Replacements in a minibinder against the transcriptional regulator MraZ

Target, MraZ from Chromatiaceae: MFRGSAYLNLDAKGRFAIPTKQRERLLAVGDTNLILTVDRARCLLLFPVQTWELIERDLAALPAFDDAARSVQRLYLGNAEELEMDAQGRVLLPQHLREFAFLDKRIVLVGQGAKFEIWDEQRWKDKTLADLEDHNIGQLAMSSSLGNLKF

Starting binder, 67 residues: SDEGVSPETKRGVGAFRLNVARQIAEESIANNPSPKIQRFSKALLRAVEAGDVEEVGRLYPAIKAAQ

Co-folded model of the target and the binder:
């Protein structure tokens, strides 16, 4: 179970060290190989490979002729890359994926149960604020738009 | 399958599956005017929002069949 947030810095090559407790949990499940992919929220998703293999099977089984299913497959499968944690517990984030998620030097590694999310620090702060506002406001008015919205 | 899969991994795969189902439902509602797809996609979205993993699993094949 991966929980909590770690505020980290990418080095000049785009590497960060997975914090020791999270690294120990990864080793306890037997994984030094990880899969990195993207999310529509413009963050990165980092999975232990054993977890990803089950997800990959589900994604591959989606109907290829459905535009929505193909979009999901392109997003998650099309951007998936295998990463290997080095002897110091570091992973290298490929530049094009860092660009996708708008990562700068400061990042947040967010534990999400069986996986991590990787966010730009400022965007993580903005996302957390927006989530609180959505809970407090409910529906856009009408949101409004989305209300029915268009919804 | 469930064999050899930890409860933590099952929960994570299930959570990701719900997220994927939400994305498919929302995109189909927004972009596919077929009444059959609209009905199934709205039912799928309701199941996702209710956290009804069993109903989501039932509806995935139904959306395939509606294509």

The site on MraZ had a nonpolar middle (L45, F47, L54, I55, L59, V72, Y76), bordered by the charged R40 and D58, a loop from L62 to D66, and M1, G113 and A114. The binder lay across it by the first of its three helices. Structures and outcomes alike reflected a computer model's reading of the interface, and none came from an experiment.

Trial 1. I24S replaced a first-helix isoleucine that rested against target L62, A68 and A69. Predicted affinity fell sharply, and the starting design was kept. The variant could not be placed on the target with confidence. A small polar serine probably could not supply the nonpolar cover that isoleucine had given this patch.

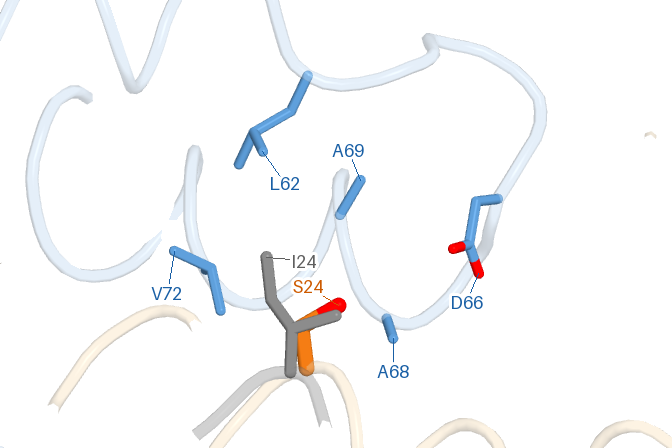
I24S, with the old side chain in gray, the new one in orange, and target L62, D66, A68, A69 and V72 in blue. In every panel, a dashed line is a polar contact in that particular model; the text goes by what most predictions agree on, which may be fewer bonds.

Trial 2. I63A shortened a third-helix residue that had no lasting contact with the target. It was predicted to improve binding and was carried forward. The alanine made no lasting contact at this stage either, while binder F16 lost target L59 and binder N19 lost its hydrogen bond to target Y76. The contacts did not explain the gain.

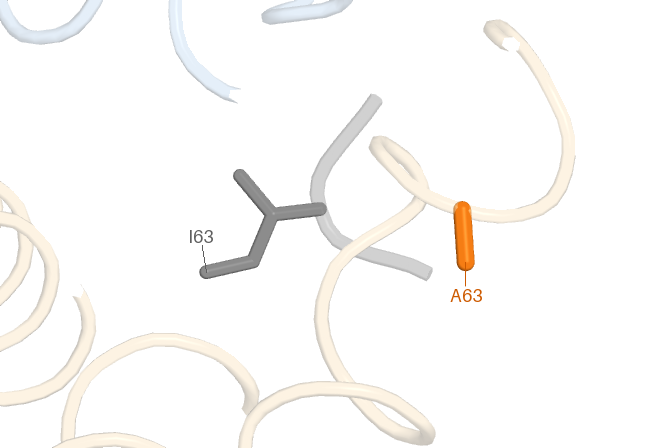
I63A, with the old binder laid onto the new pose and no target residue near enough to draw.

Trial 3. G12T/F16W/E27M/A66W changed a glycine that grazed target A114, a phenylalanine on target F47, I55 and Y76, a glutamate on target A68, and an alanine without a steady partner. The variant was inferior by the score and was dropped. T12 met target A114 and K115, hydrogen-bonding to the A114 backbone, and W16 traded target F47 for L59. M27 added target R40 and S71, and W66 reached target D58 and L62. Binder V13, V20 and I24 all lost some packing, so the added bulk may have unseated the helix.

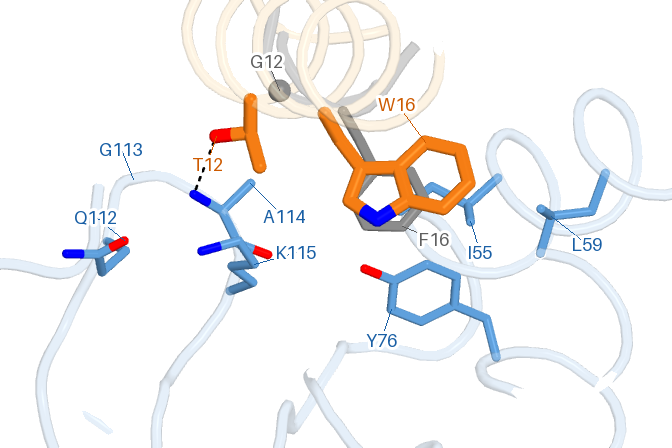
F16W and G12T near target I55, L59, Y76, A114 and K115.

Trial 4. G12E/R17I replaced the glycine beside target A114 and an arginine that formed a salt bridge with target D58. Predicted affinity stayed about level, and the pair was not adopted. E12 lay against target M1, G113 and A114, and I17 against target I55, D58, L59 and L62. The new packing may have been offset by the loss of the salt bridge and of contacts at binder T9, V20 and I24.

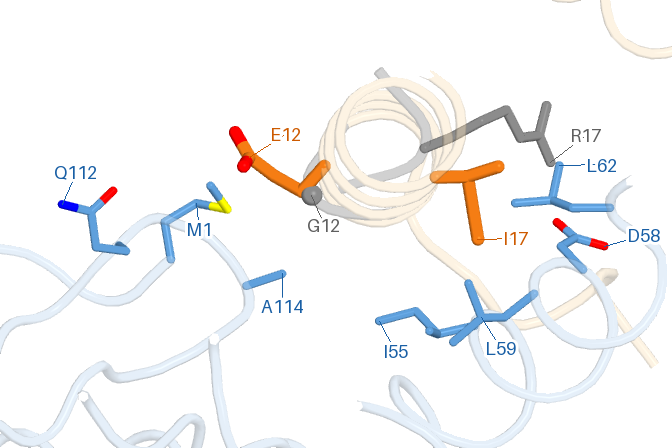
R17I and G12E with target M1, I55, D58, L59, L62 and A114.

Trial 5. G14A/R17I/A21L/Y60L altered two first-helix positions without steady partners (14 and 21), the arginine paired with target D58, and a third-helix tyrosine on target L62. Predicted affinity rose, and this became the best design so far. I17 touched target D58 and L59, L21 took over target L62, and L60 sat on target P63. Binder I24 shifted to target F65, and binder N32 hydrogen-bonded to target D66. A closer fit around the target loop was a plausible cause, although no single replacement could be credited.

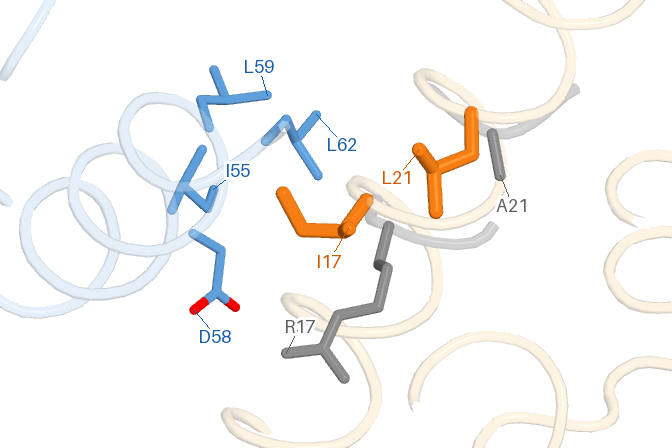
R17I and A21L beside target I55, D58, L59 and L62.

Trial 6. L21G removed the side chain newly placed on target L62. It was predicted to impair binding severely, so L21 stayed. Glycine held no contact, and binder I17 lost target L59. Binder I24 and L60 moved onto target L62 without making up the difference. Both the missing leucine surface and glycine's poor support for a helix probably contributed.

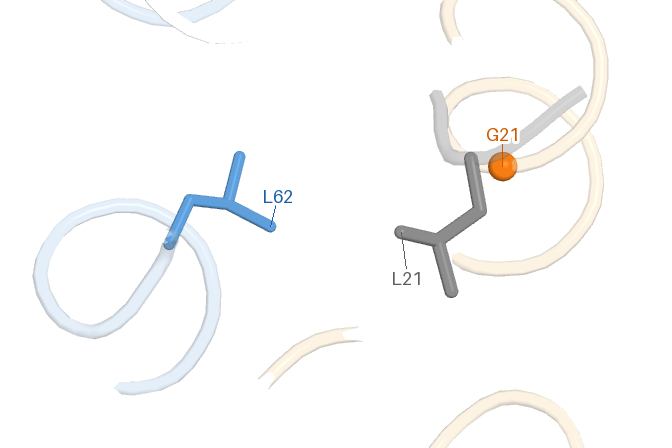
L21G next to target L62.

Trial 7. F16Y/Q23K/I24N/L60V changed the phenylalanine on target L45, F47, I55 and Y76, and the glutamine hydrogen-bonded to target R40 and Y76. It also replaced the isoleucine on target F65, A69 and V72, and the leucine on target P63. The variant was far inferior by the score and was discarded. No reliable pose emerged, leaving no new contacts to read. A polar residue at position 24 echoed trial 1, but any of the replacements could have shared the blame.

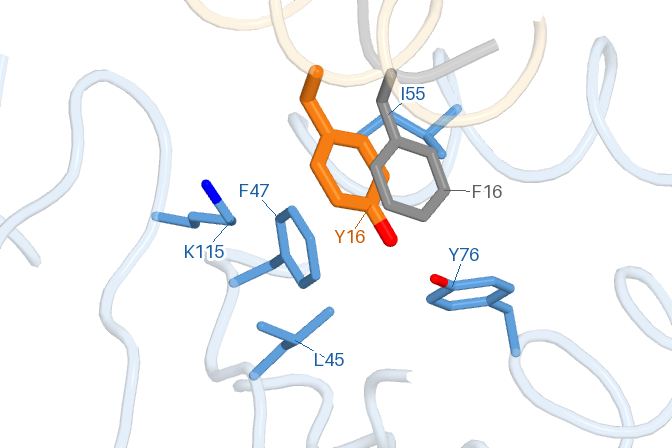
F16Y among target L45, F47, I55, Y76 and K115.

Trial 8. F16W/I17T/E27I/N32L replaced the same phenylalanine, the isoleucine on target D58 and L59, the glutamate on target A68, and the loop asparagine bonded to target D66. Predicted affinity fell steeply, and none was kept. W16 added target L59 and K115, and I27 added target R40. T17 hydrogen-bonded to target D58 but left L59, while L32 touched target D66 without a hydrogen bond. Trading away nonpolar packing at 17 and a polar partner at 32 may have outweighed the wider reach of tryptophan.

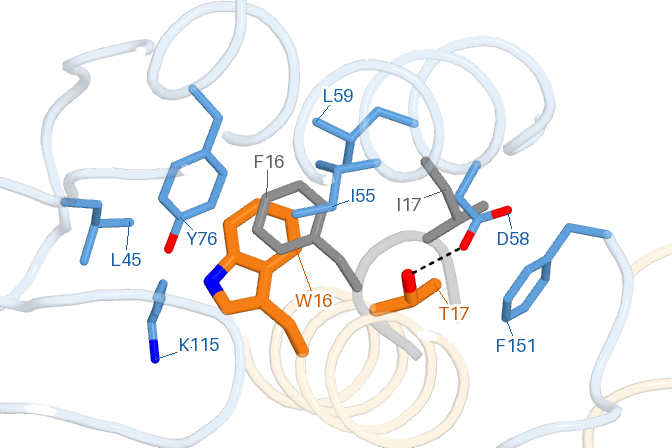
F16W and I17T with target L45, I55, D58, L59, Y76 and K115.

Trial 9. V20I enlarged a first-helix valine lying on target L59 and Y76. Predicted affinity was essentially unchanged, and valine was retained. Isoleucine touched the same residues, which suggested room for an extra carbon but nothing new for it to reach.

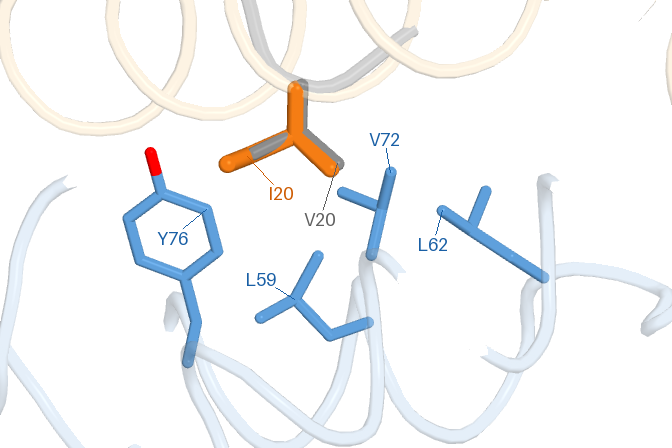
V20I near target L59, L62, V72 and Y76.

Trial 10. S1I/L21F changed the terminal serine, which only brushed target R57, and the leucine on target L62. The pair was predicted to impair binding and was set aside. I1 found no stable partner. F21 still met target L62, but binder L60 lost target P63, so the larger ring may have disturbed the neighboring packing.

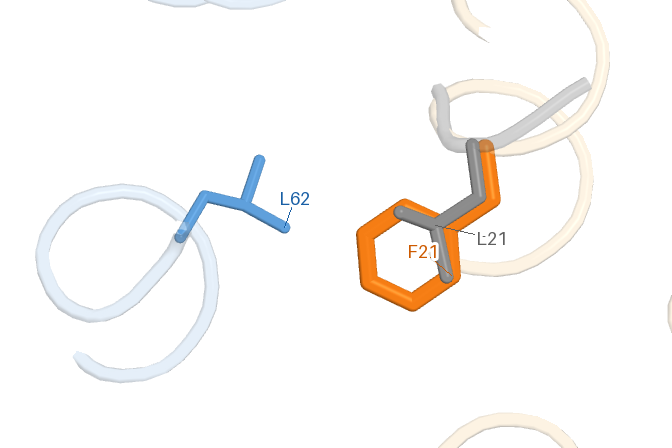
L21F beside target L62.

Trial 11. F16L/V20L/L21V/F40Y exchanged the phenylalanine in the site's nonpolar middle, the valine on target L59 and Y76, the leucine on target L62, and a second-helix phenylalanine on target F65. By the score it was inferior to the best design so far, which stood. L16 kept target F47 and I55 but lost L45 and Y76, and V21 hardly reached target L62. L20 added target V72, and Y40 stayed on target F65. The smaller side chains at 16 and 21 seemed the likeliest cost.

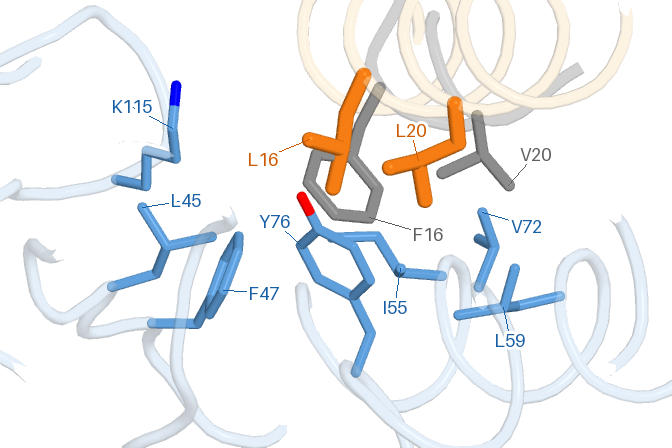
F16L and V20L with target L45, F47, I55, L59, V72 and Y76.

Trial 12. G12E/E27L replaced the glycine grazing target A114 and the glutamate on target A68, toward opposite ends of the first helix. The variant was superior by the score, and both replacements were carried forward. E12 spread over target M1, G113 and A114. L27 lay against target R40, which lost its hydrogen bond to binder Q23. Better cover at the edges of the site may have helped. Neither replacement was isolated, however, and G12E had brought no net gain alongside R17I in trial 4.

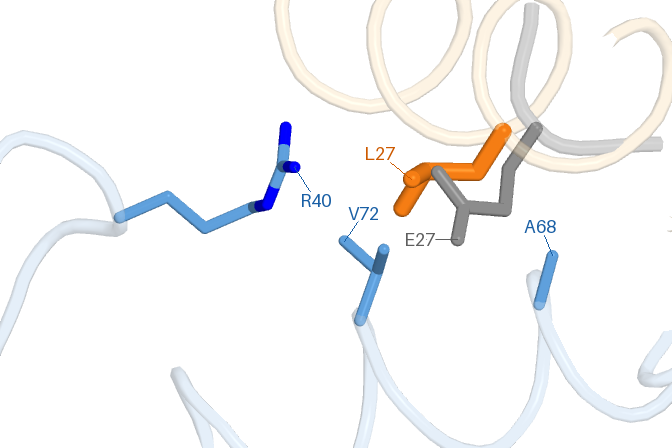
E27L near target R40, A68 and V72.

Trial 13. V13F/I17K changed the valine on target L54 and I55 and the isoleucine on target D58 and L59. A large fall in predicted affinity followed, and the pair was rejected. F13 added target T51. K17 formed a salt bridge with target D58 and reached target F151 and the L149 backbone, but gave up L59. The pose shifted, parting binder V5 from target L54 and binder L60 from target P63. The ring may have been too bulky, or the lysine may have favored a different seating.

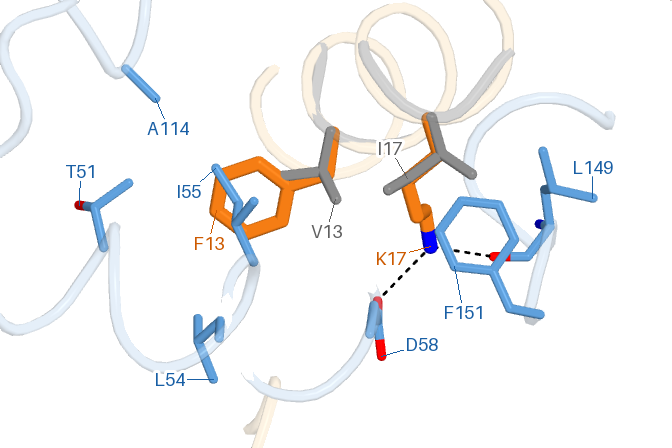
V13F and I17K, with the old binder laid onto the new pose, near target T51, L54, I55, D58, L149 and F151.

Trial 14. S28K replaced a serine late in the first helix that hydrogen-bonded to target D66. It was predicted to impair binding, and serine stayed. Lysine made a salt bridge with that aspartate, but binder N32 lost its bond to it, binder L27 left target R40, and binder I37 left target F65. The long side chain probably disrupted a close fit that the short one allowed.

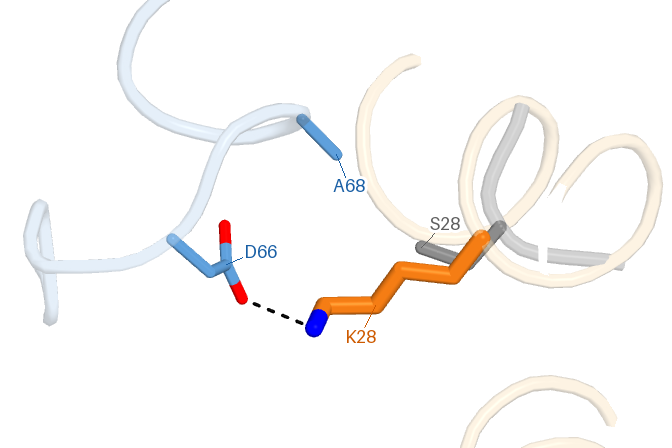
S28K, with the old binder laid onto the new pose, beside target D66 and A68.

Trial 15. F40L/L60E altered the phenylalanine on target F65 and the leucine on target P63. Predicted affinity fell, leaving the best design so far in place. L40 no longer held the target, while E60 still touched target P63. Either the lost aromatic contact or a charge set against the nonpolar proline could have accounted for the decline.

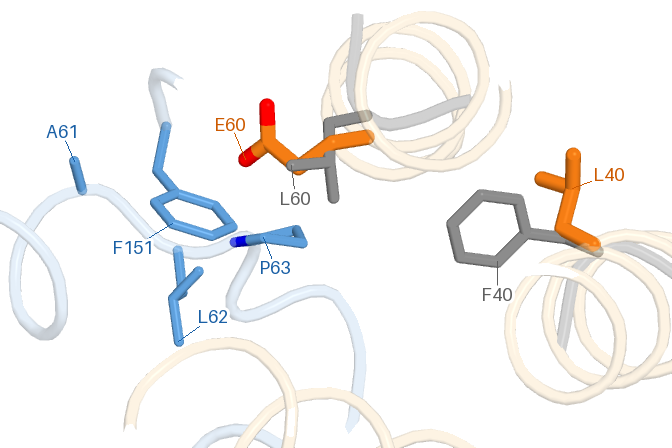
L60E and F40L, with the old binder laid onto the new pose, near target A61, L62, P63 and F151.

Trial 16. V20I/S34D revisited the valine on target L59 and Y76, together with a loop serine that had no regular contact. The variant was about even by the score and was not adopted. I20 kept the same partners, as in trial 9, and D34 found none. Contacts that appeared elsewhere with target L146 and F151 brought no evident benefit.

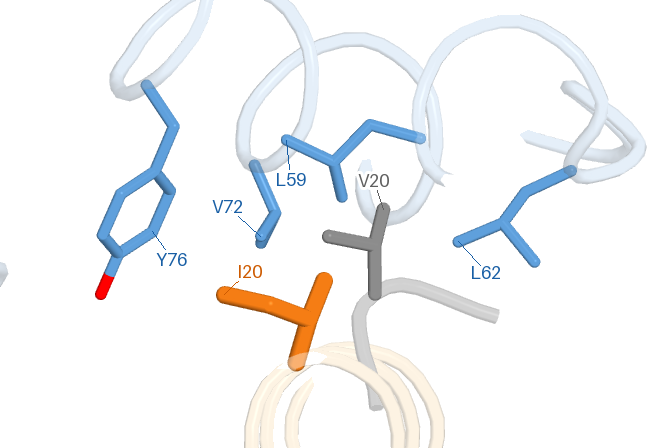
V20I with target L59, L62, V72 and Y76.

Trial 17. V53N changed a third-helix valine that did not steadily engage the target. Predicted affinity hardly moved, and valine was kept. Asparagine also made no steady contact, as expected of a position with little part in the interface.

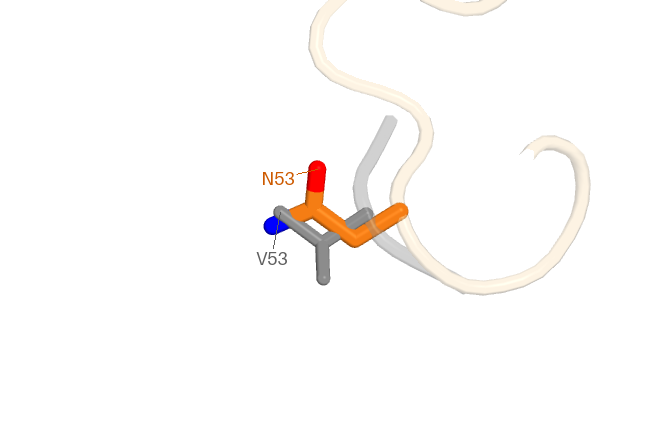
V53N, with no target residue close enough to show.

The best design overall came from trial 12 and carried G12E/G14A/R17I/A21L/E27L/Y60L/I63A. It was far superior to the start by the score, and its interface was predicted with confidence.

Final binder: SDEGVSPETKREVAAFILNVLRQIAELSIANNPSPKIQRFSKALLRAVEAGDVEEVGRLLPAAKAAQ

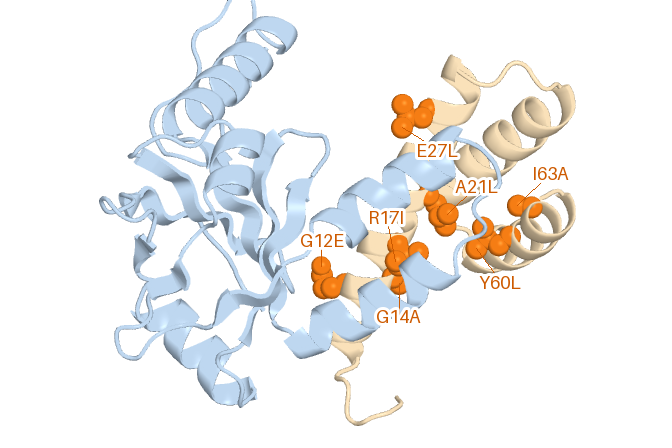
The final complex, with the target in pale blue, the binder in pale orange, and side chains that differ from the start as orange spheres.

Against this target, the predictions favored a helix with a nonpolar face of well-matched side chains. Binder V13 lay on target L54 and I55, the ring of F16 on target L45, F47, I55 and Y76, and I17 and V20 on target L59. Isoleucine served about as well as valine at 20. Single replacements gave the clearest support for sizable aliphatic residues at 21, on target L62, and at 24, on target F65, A69 and V72. Binder E12 and L27 covered the edges, and Q23 hydrogen-bonded to target Y76.

Around the target loop, the predictions favored short, neutral hydrogen-bond donors for target D66, namely binder S28 and N32. They also favored nonpolar cover, with binder I37 and F40 on target F65 and binder L60 and A63 on target P63.

They argued against a polar residue at binder position 24, glycine at 21 and lysine at 28. Less certainly, because these came in combinations, they disfavored replacing F16, an aromatic ring at 13 or 21, valine at 21, threonine or lysine at 17, leucine at 32 or 40, and glutamate at 60. A new salt bridge brought no predicted gain where surrounding contacts were lost with it.